# Fitting a nanobody to a glyoxalase

An isoleucine follows a leucine and a proline in a loop of this glyoxalase from Alphaproteobacteria, and all three CDR loops of our starting nanobody reach it. Nothing here is measured at the bench: structures and outcomes alike are computed predictions.

The target: MQFDHIGVVVKTLRRGRDLLGPPLRIRAWTREWEDPVNKVHVQFGHDASGVCYELIAPLGEESPVALALKQKSRILNHVAYLVEDLAAERERLRDAHCLPIAEPNPAVAYGGRPIQFFMSPLSLIIELIEAPGHKHQILPEG

The starting nanobody: QVQLVESGGGLVQPGRSLRLSCAASGYSIKGGWIAWYRQAPGKQRELVASINVGDQKSYADSVKGRFTISRDNGKNTVYLQMNSLKPEDTAVYYCNVLFSNYWGQGTQVTVSS

The two are predicted to dock like this:
Amino acid sequence: MQFDHIGVVVKTLRRGRDLLGPPLRIRAWTREWEDPVNKVHVQFGHDASGVCYELIAPLGEESPVALALKQKSRILNHVAYLVEDLAAERERLRDAHCLPIAEPNPAVAYGGRPIQFFMSPLSLIIELIEAPGHKHQILPEG
Amino acid sequence: QVQLVESGGGLVQPGRSLRLSCAASGYSIKGGWIAWYRQAPGKQRELVASINVGDQKSYADSVKGRFTISRDNGKNTVYLQMNSLKPEDTAVYYCNVLFSNYWGQGTQVTVSS
Repeated sequence: MQFDHIGVVVKTLRRGRDLLGPPLRIRAWTREWEDPVNKVHVQFGHDASGVCYELIAPLGEESPVALALKQKSRILNHVAYLVEDLAAERERLRDAHCLPIAEPNPAVAYGGRPIQFFMSPLSLIIELIEAPGHKHQILPEG
Repeated sequence: QVQLVESGGGLVQPGRSLRLSCAASGYSIKGGWIAWYRQAPGKQRELVASINVGDQKSYADSVKGRFTISRDNGKNTVYLQMNSLKPEDTAVYYCNVLFSNYWGQGTQVTVSS
């Protein structure tokens, strides 16, 4: 497994950039993605240590993060890892008492590759992404 | 304010069925990821089944083939159909909106001869 990002729920991507960027010294971001399958807008940036953050904004009132945002719960939402074999890693997570929340879905930010979310025994949400070697393309600072 | 109310629990013999309901108010289940959890005496709470916005469903291995999660958007209610019940299914069952800390009060299911 390779660490990919920490997911942070925000009202809008612009607000997320304006409020998360300065305190974490994230100076440049990827393009914005609209993901109708997962019903979110997402965007990625790296802090000075190379830690990647994913901004996650709701796409419509049916978005899975809309309630989290309304109630200000699980704003620091999940950690995500790149994997080579999602099925194998799912079985390993099951043996560690992590339960899949749903079946895998394609994610536009990873070229349509499958992602899957798990609930850990500590109530930490873990995302697995079957996109080995994926690198986020940071755009030049504007 | 969001409220989740579980119902449909009871005492049943092994091999019988129950249907649990989770009625939501102040929250539209159509836009949510909803899960059923259970907690047996002296044990940690465990995730049993979940249903996402697109009606994709996931189940714990211990209940696959016996339990079915579903939703009725018109009644703003999520269901857990529990077939072929076993004594190890005895627990308090809770519904939860995933990606939030919102929980119902729970409903007791007891499977005993």

Numbering runs sequentially along each chain, with no antibody scheme. That isoleucine is the target's Ile101, and the site also includes helical Leu67 and Gln71. Every substitution is made in the binder, on the best design so far.

## 1. Do Y27S, G31D, K57L and S58Y do anything to predicted binding?

Yes, they weaken it, and the variant has no reliable pose. In the starting design, CDR1's Tyr27 rests on target Leu67, while CDR2's Ser58 hydrogen-bonds to the backbone of target Pro100. Positions 31 and 57 only graze the target. Losing the ring or the bond could matter, but neither is tested alone.

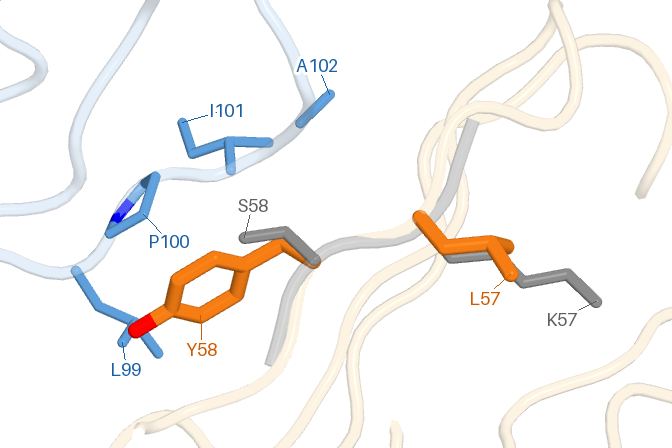
S58Y and K57L laid onto the earlier pose by target Leu99 to Ala102, with old side chains gray, new ones orange and target residues blue. These views use one predicted model apiece and draw its polar contacts as dashes; the text follows the consensus of the predictions, so the two can differ.

## 2. Where does N52V land relative to the best design so far?

On par, by prediction. Valine leans on target Ala102 just as the CDR2 asparagine does, although binder Ser58 loses its backbone hydrogen bond. The starting design stays.

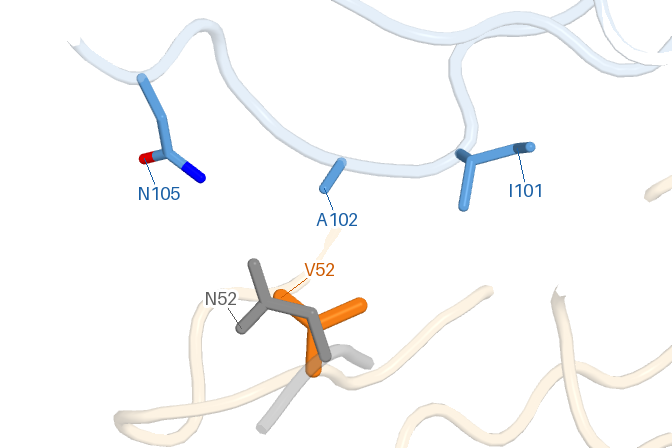
N52V beside target Ile101, Ala102 and Asn105.

## 3. Does L98K reduce the modelled affinity?

Yes, and no trustworthy pose emerges. CDR3's Leu98 lies against target Ile101, one hydrocarbon side chain on another. Lysine probably suffers because this greasy patch offers little to compensate its charge.

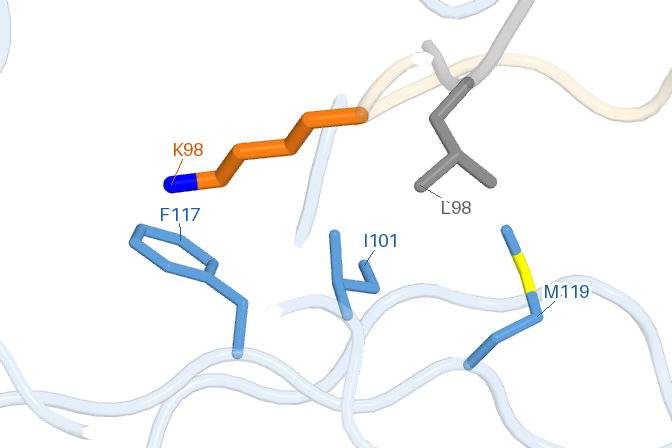
L98K near target Ile101, Phe117 and Met119.

## 4. Do S50P, S58F and N101D undermine what the design already does well?

No, they build on it with a large predicted gain, and all three carry forward. In CDR2, Pro50 trades serine's hydrogen bond for nonpolar contact with target Leu99 and Ile101. Phe58 also gives up a bond, but spreads its ring along the target loop from Leu99 to Glu103. The binder's Asn52 and Gln56 now bond to that loop's backbone instead.

In CDR3, where asparagine hardly reaches the target, Asp101 makes backbone hydrogen bonds with target Gln71 and Ser73. Covering the loop's nonpolar surface while still satisfying its backbone plausibly helps, though this trial cannot divide the credit.

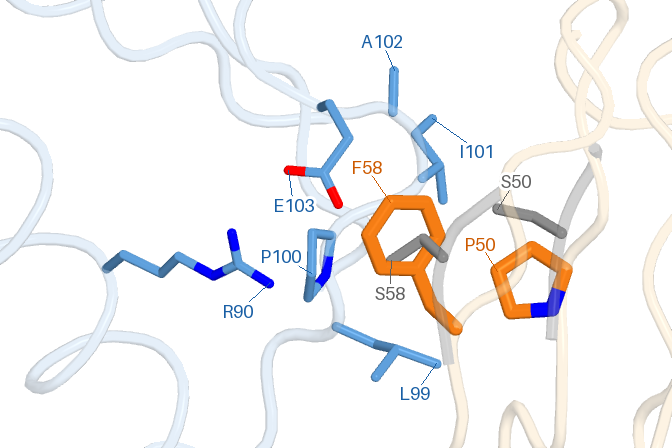
S58F and S50P along target Leu99 to Glu103.

## 5. Do Y27F, F58S and Y59F change predicted binding?

Yes, they weaken it sharply. Ser58 recovers its bond to the backbone of target Pro100 but covers much less of the loop than the ring does. Phe27 lacks tyrosine's steady contact with target Leu67, position 59 stays peripheral, and binder Asn52 loses its backbone bond. Lost packing is a likely cause.

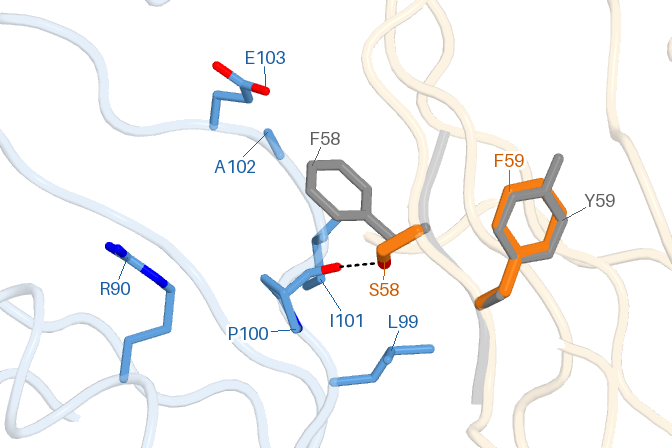
F58S and Y59F beside target Leu99 to Glu103.

## 6. How does a variant with P50K, F58N and Y59F compare?

It is predicted to fall far below the best design so far, with no dependable pose. The binder's Pro50 and Phe58 both cover target Leu99 and Ile101, and a charged lysine and a small polar asparagine seem poor replacements there.

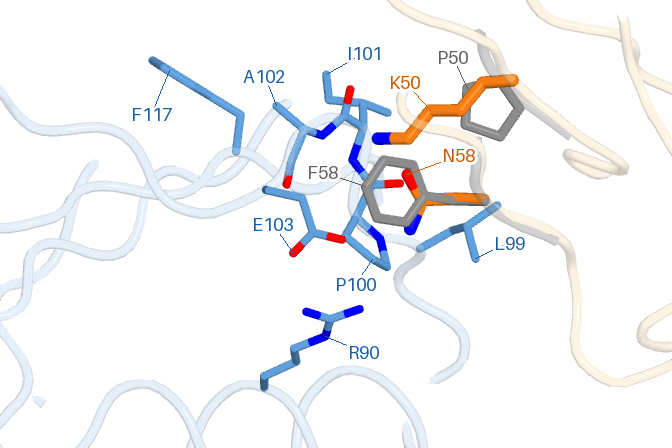
F58N and P50K laid onto the earlier pose by target Leu99 to Glu103.

## 7. Do N52V, V53R and D101T lower the expected affinity?

Yes, they lower it. Val52 touches target Ile101 and Ala102 but cannot make asparagine's side-chain hydrogen bond. Arg53 brings a positive charge close to target Lys39, which valine only brushes, so repulsion may contribute. Thr101 still bonds to target Gln71 but no longer to Ser73. Binder Trp33 and Pro50 also lose some packing.

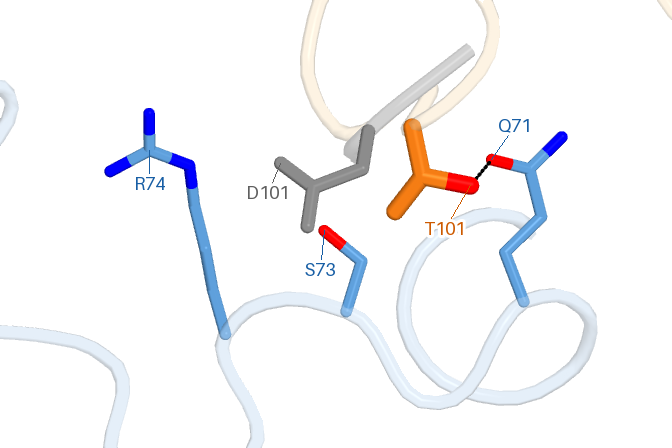
D101T beside target Gln71, Ser73 and Arg74.

## 8. Do Y27W, W33Y, S100I and D101Q erode the design's strengths?

Yes, predicted binding weakens. Trp27 and Ile100 keep their predecessors' contact with target Leu67, and Ile100 adds Gln71. The smaller Tyr33 in CDR1 holds target Pro64 and Ile101 but misses Ala102. Gln101 leaves target Gln71 and Ser73 for Arg74 and Ser123, while binder Tyr102 slips off the helix. The new contacts apparently fail to repay the losses.

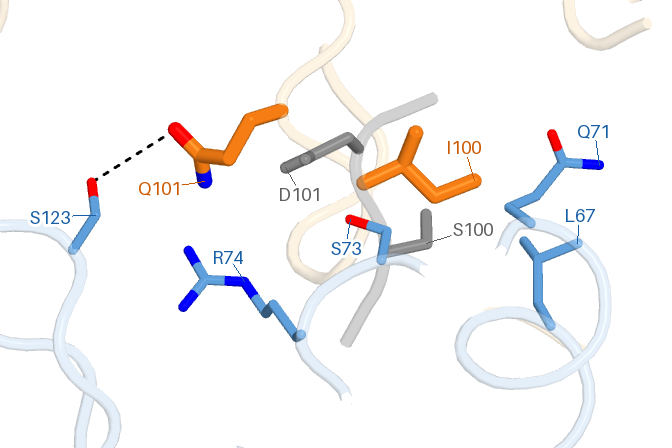
S100I and D101Q near target Leu67, Gln71, Arg74 and Ser123.

## 9. What do Y27D, F58L, Y59M and S100R do to modelled binding?

They weaken it greatly, leaving no credible pose. The binder's Tyr27 and Ser100 both touch target Leu67, so two charges arrive beside a hydrophobic residue. Leu58 also lacks phenylalanine's broad face, while position 59 has little contact to lose. The cause could be any combination of these.

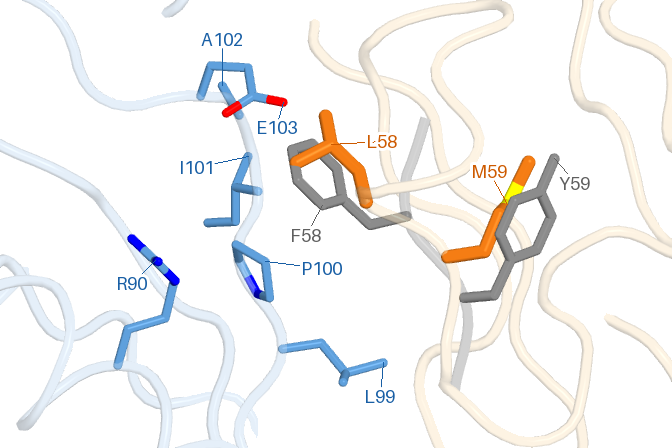
F58L and Y59M near target Leu99 to Glu103.

## 10. Where does F99E land against the best design so far?

Far below it in the prediction, without a convincing pose. CDR3's Phe99 nestles among target Pro64, Ile101 and Ile125. Glutamate removes the ring and puts a charge in nonpolar surroundings, both probably costly. As a lone substitution, it shows directly that this position matters.

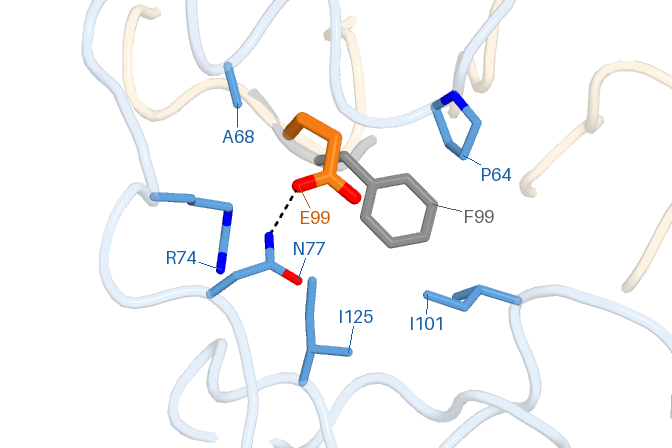
F99E near target Pro64, Ile101 and Ile125.

## 11. Does V53S reduce predicted affinity?

No, it raises it, and Ser53 carries forward. Valine and serine both just skim target Lys39, so the contacts do not explain the gain. A small polar residue may simply suit this edge of CDR2.

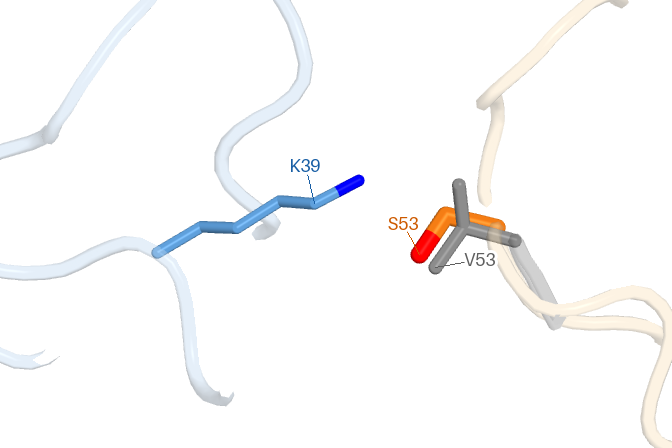
V53S beside target Lys39.

## 12. Does P50S undercut what the design does well?

Yes, the predicted loss is large. Proline presses on target Leu99 and Ile101, whereas serine only grazes the loop, and binder Phe58 loses Leu99 too. This isolates proline's value in the current design: it probably both fills space and helps seat the neighboring ring.

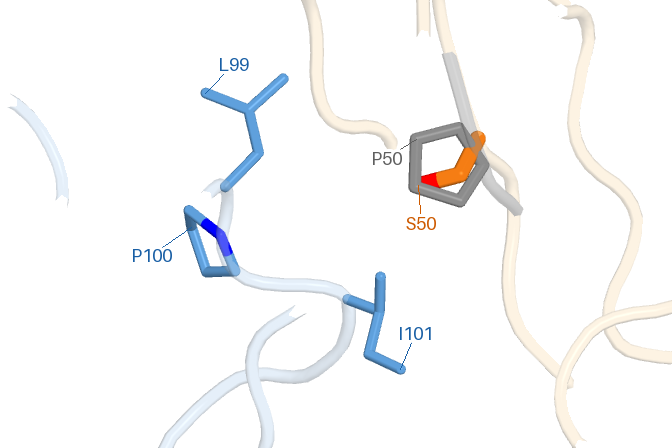
P50S beside target Leu99, Pro100 and Ile101.

## 13. Does S100T do anything to computed binding?

Not really, it is neutral. In this design CDR3's Ser100 only brushes target Gln71, Ser73 and Arg74. Threonine, a methyl group larger, rests on target Leu67, but that contact brings no clear gain and serine stays.

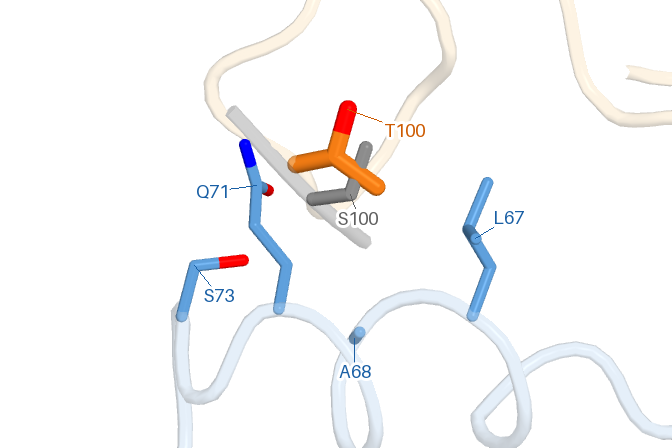
S100T near target Leu67, Gln71 and Ser73.

## 14. Where do G31S, F99S, S100R and Y102F leave the design?

Far lower, by prediction, and with no reliable pose. Ser99 removes the ring that meets target Pro64, Ile101 and Ile125, a likely culprit given trial 10. Arg100 might also be repelled by target Arg74. The effects of changing binder Tyr102, which lies on Leu67 and Gln71, and peripheral Gly31 cannot be separated out.

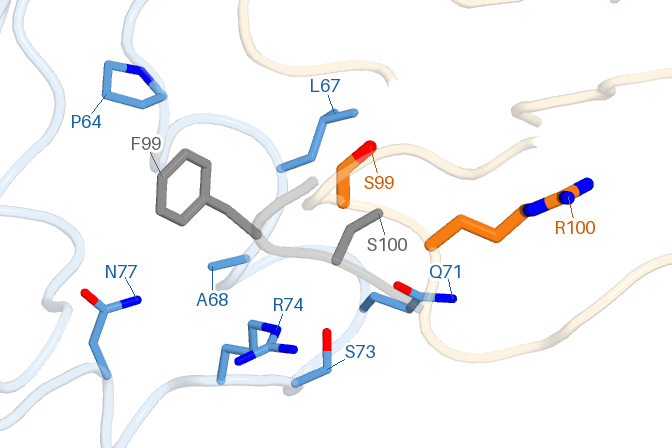
F99S and S100R laid onto the earlier pose near target Pro64, Leu67 and Arg74.

## 15. Do S28T, P50S, F58S and D101N reduce modelled affinity?

Yes, by a lot. Three of these restore starting residues, while position 28 has no steady contact either way. Ser50 bonds to the backbone of target Ile101, Ser58 touches only Ala102, and Asn101 shifts from target Ser73 to Arg74. Binder Trp33 loses Ile101 as well. Again, polar contacts seem unable to replace the nonpolar cover.

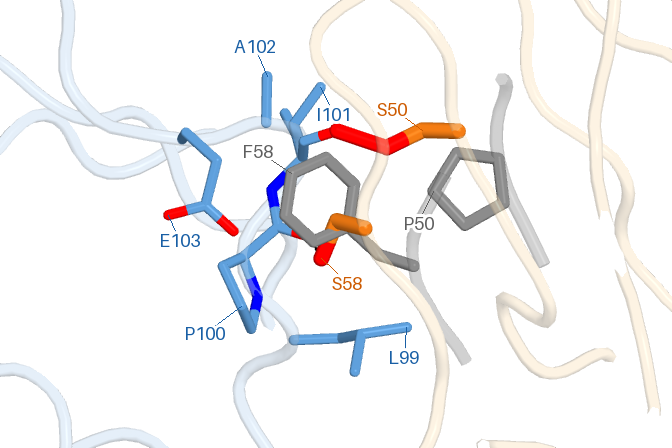
F58S and P50S along target Leu99 to Glu103.

## 16. Do D55G, K57T, L98I and S100T undermine the best design so far?

No, they are predicted to improve it, and all four are kept. CDR2 positions 55 and 57 have no steady target contact before or after. Ile98 preserves leucine's contact with target Ile101, and Thr100 reaches Leu67, as it did without benefit in trial 13. Two salt bridges appear, from binder Lys30 to target Glu62 and from binder Asp101 to target Arg74. They may explain the gain, but no single substitution can claim it.

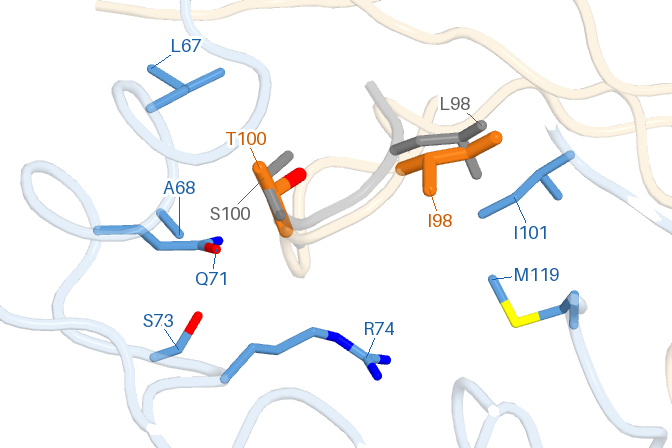
S100T and L98I near target Leu67, Arg74 and Ile101.

## What this target wants

The best design overall comes from trial 16, with a confidently modelled interface and far stronger predicted binding than the start. It carries S50P, V53S, D55G, K57T, S58F, L98I, S100T and N101D.

Its sequence: QVQLVESGGGLVQPGRSLRLSCAASGYSIKGGWIAWYRQAPGKQRELVAPINSGGQTFYADSVKGRFTISRDNGKNTVYLQMNSLKPEDTAVYYCNVIFTDYWGQGTQVTVSS

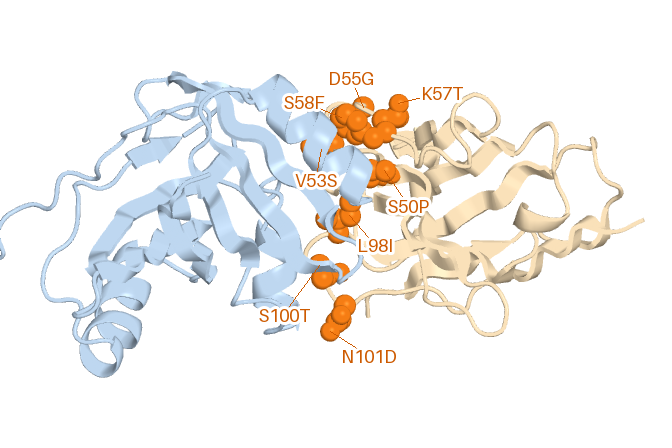
The final complex, with the target pale blue, the binder pale orange and side chains that differ from the start as orange spheres.

The predictions favor nonpolar cover around the target's Ile101. On the binder, that means proline at 50, phenylalanine at 58 and 99, leucine or isoleucine at 98, and tryptophan at 33. The evidence is most direct for 50, 98 and 99, each changed alone. The binder's Tyr27, Val97, Thr100 and Tyr102 complete the packing at target Leu67.

Around that core, the predictions favor polar partners. The binder's Asn52 and Gln56 bond to the target loop's backbone, and its Lys30, Asp61 and Asp101 pair with the target's Glu62, Arg94 and Arg74, respectively. Serine suits binder position 53.

They disfavor charges at binder positions 98 and 99 and serine at 50. From combined substitutions only, they also argue against giving up the ring at 58, placing charges beside target Leu67, or setting an arginine next to target Lys39.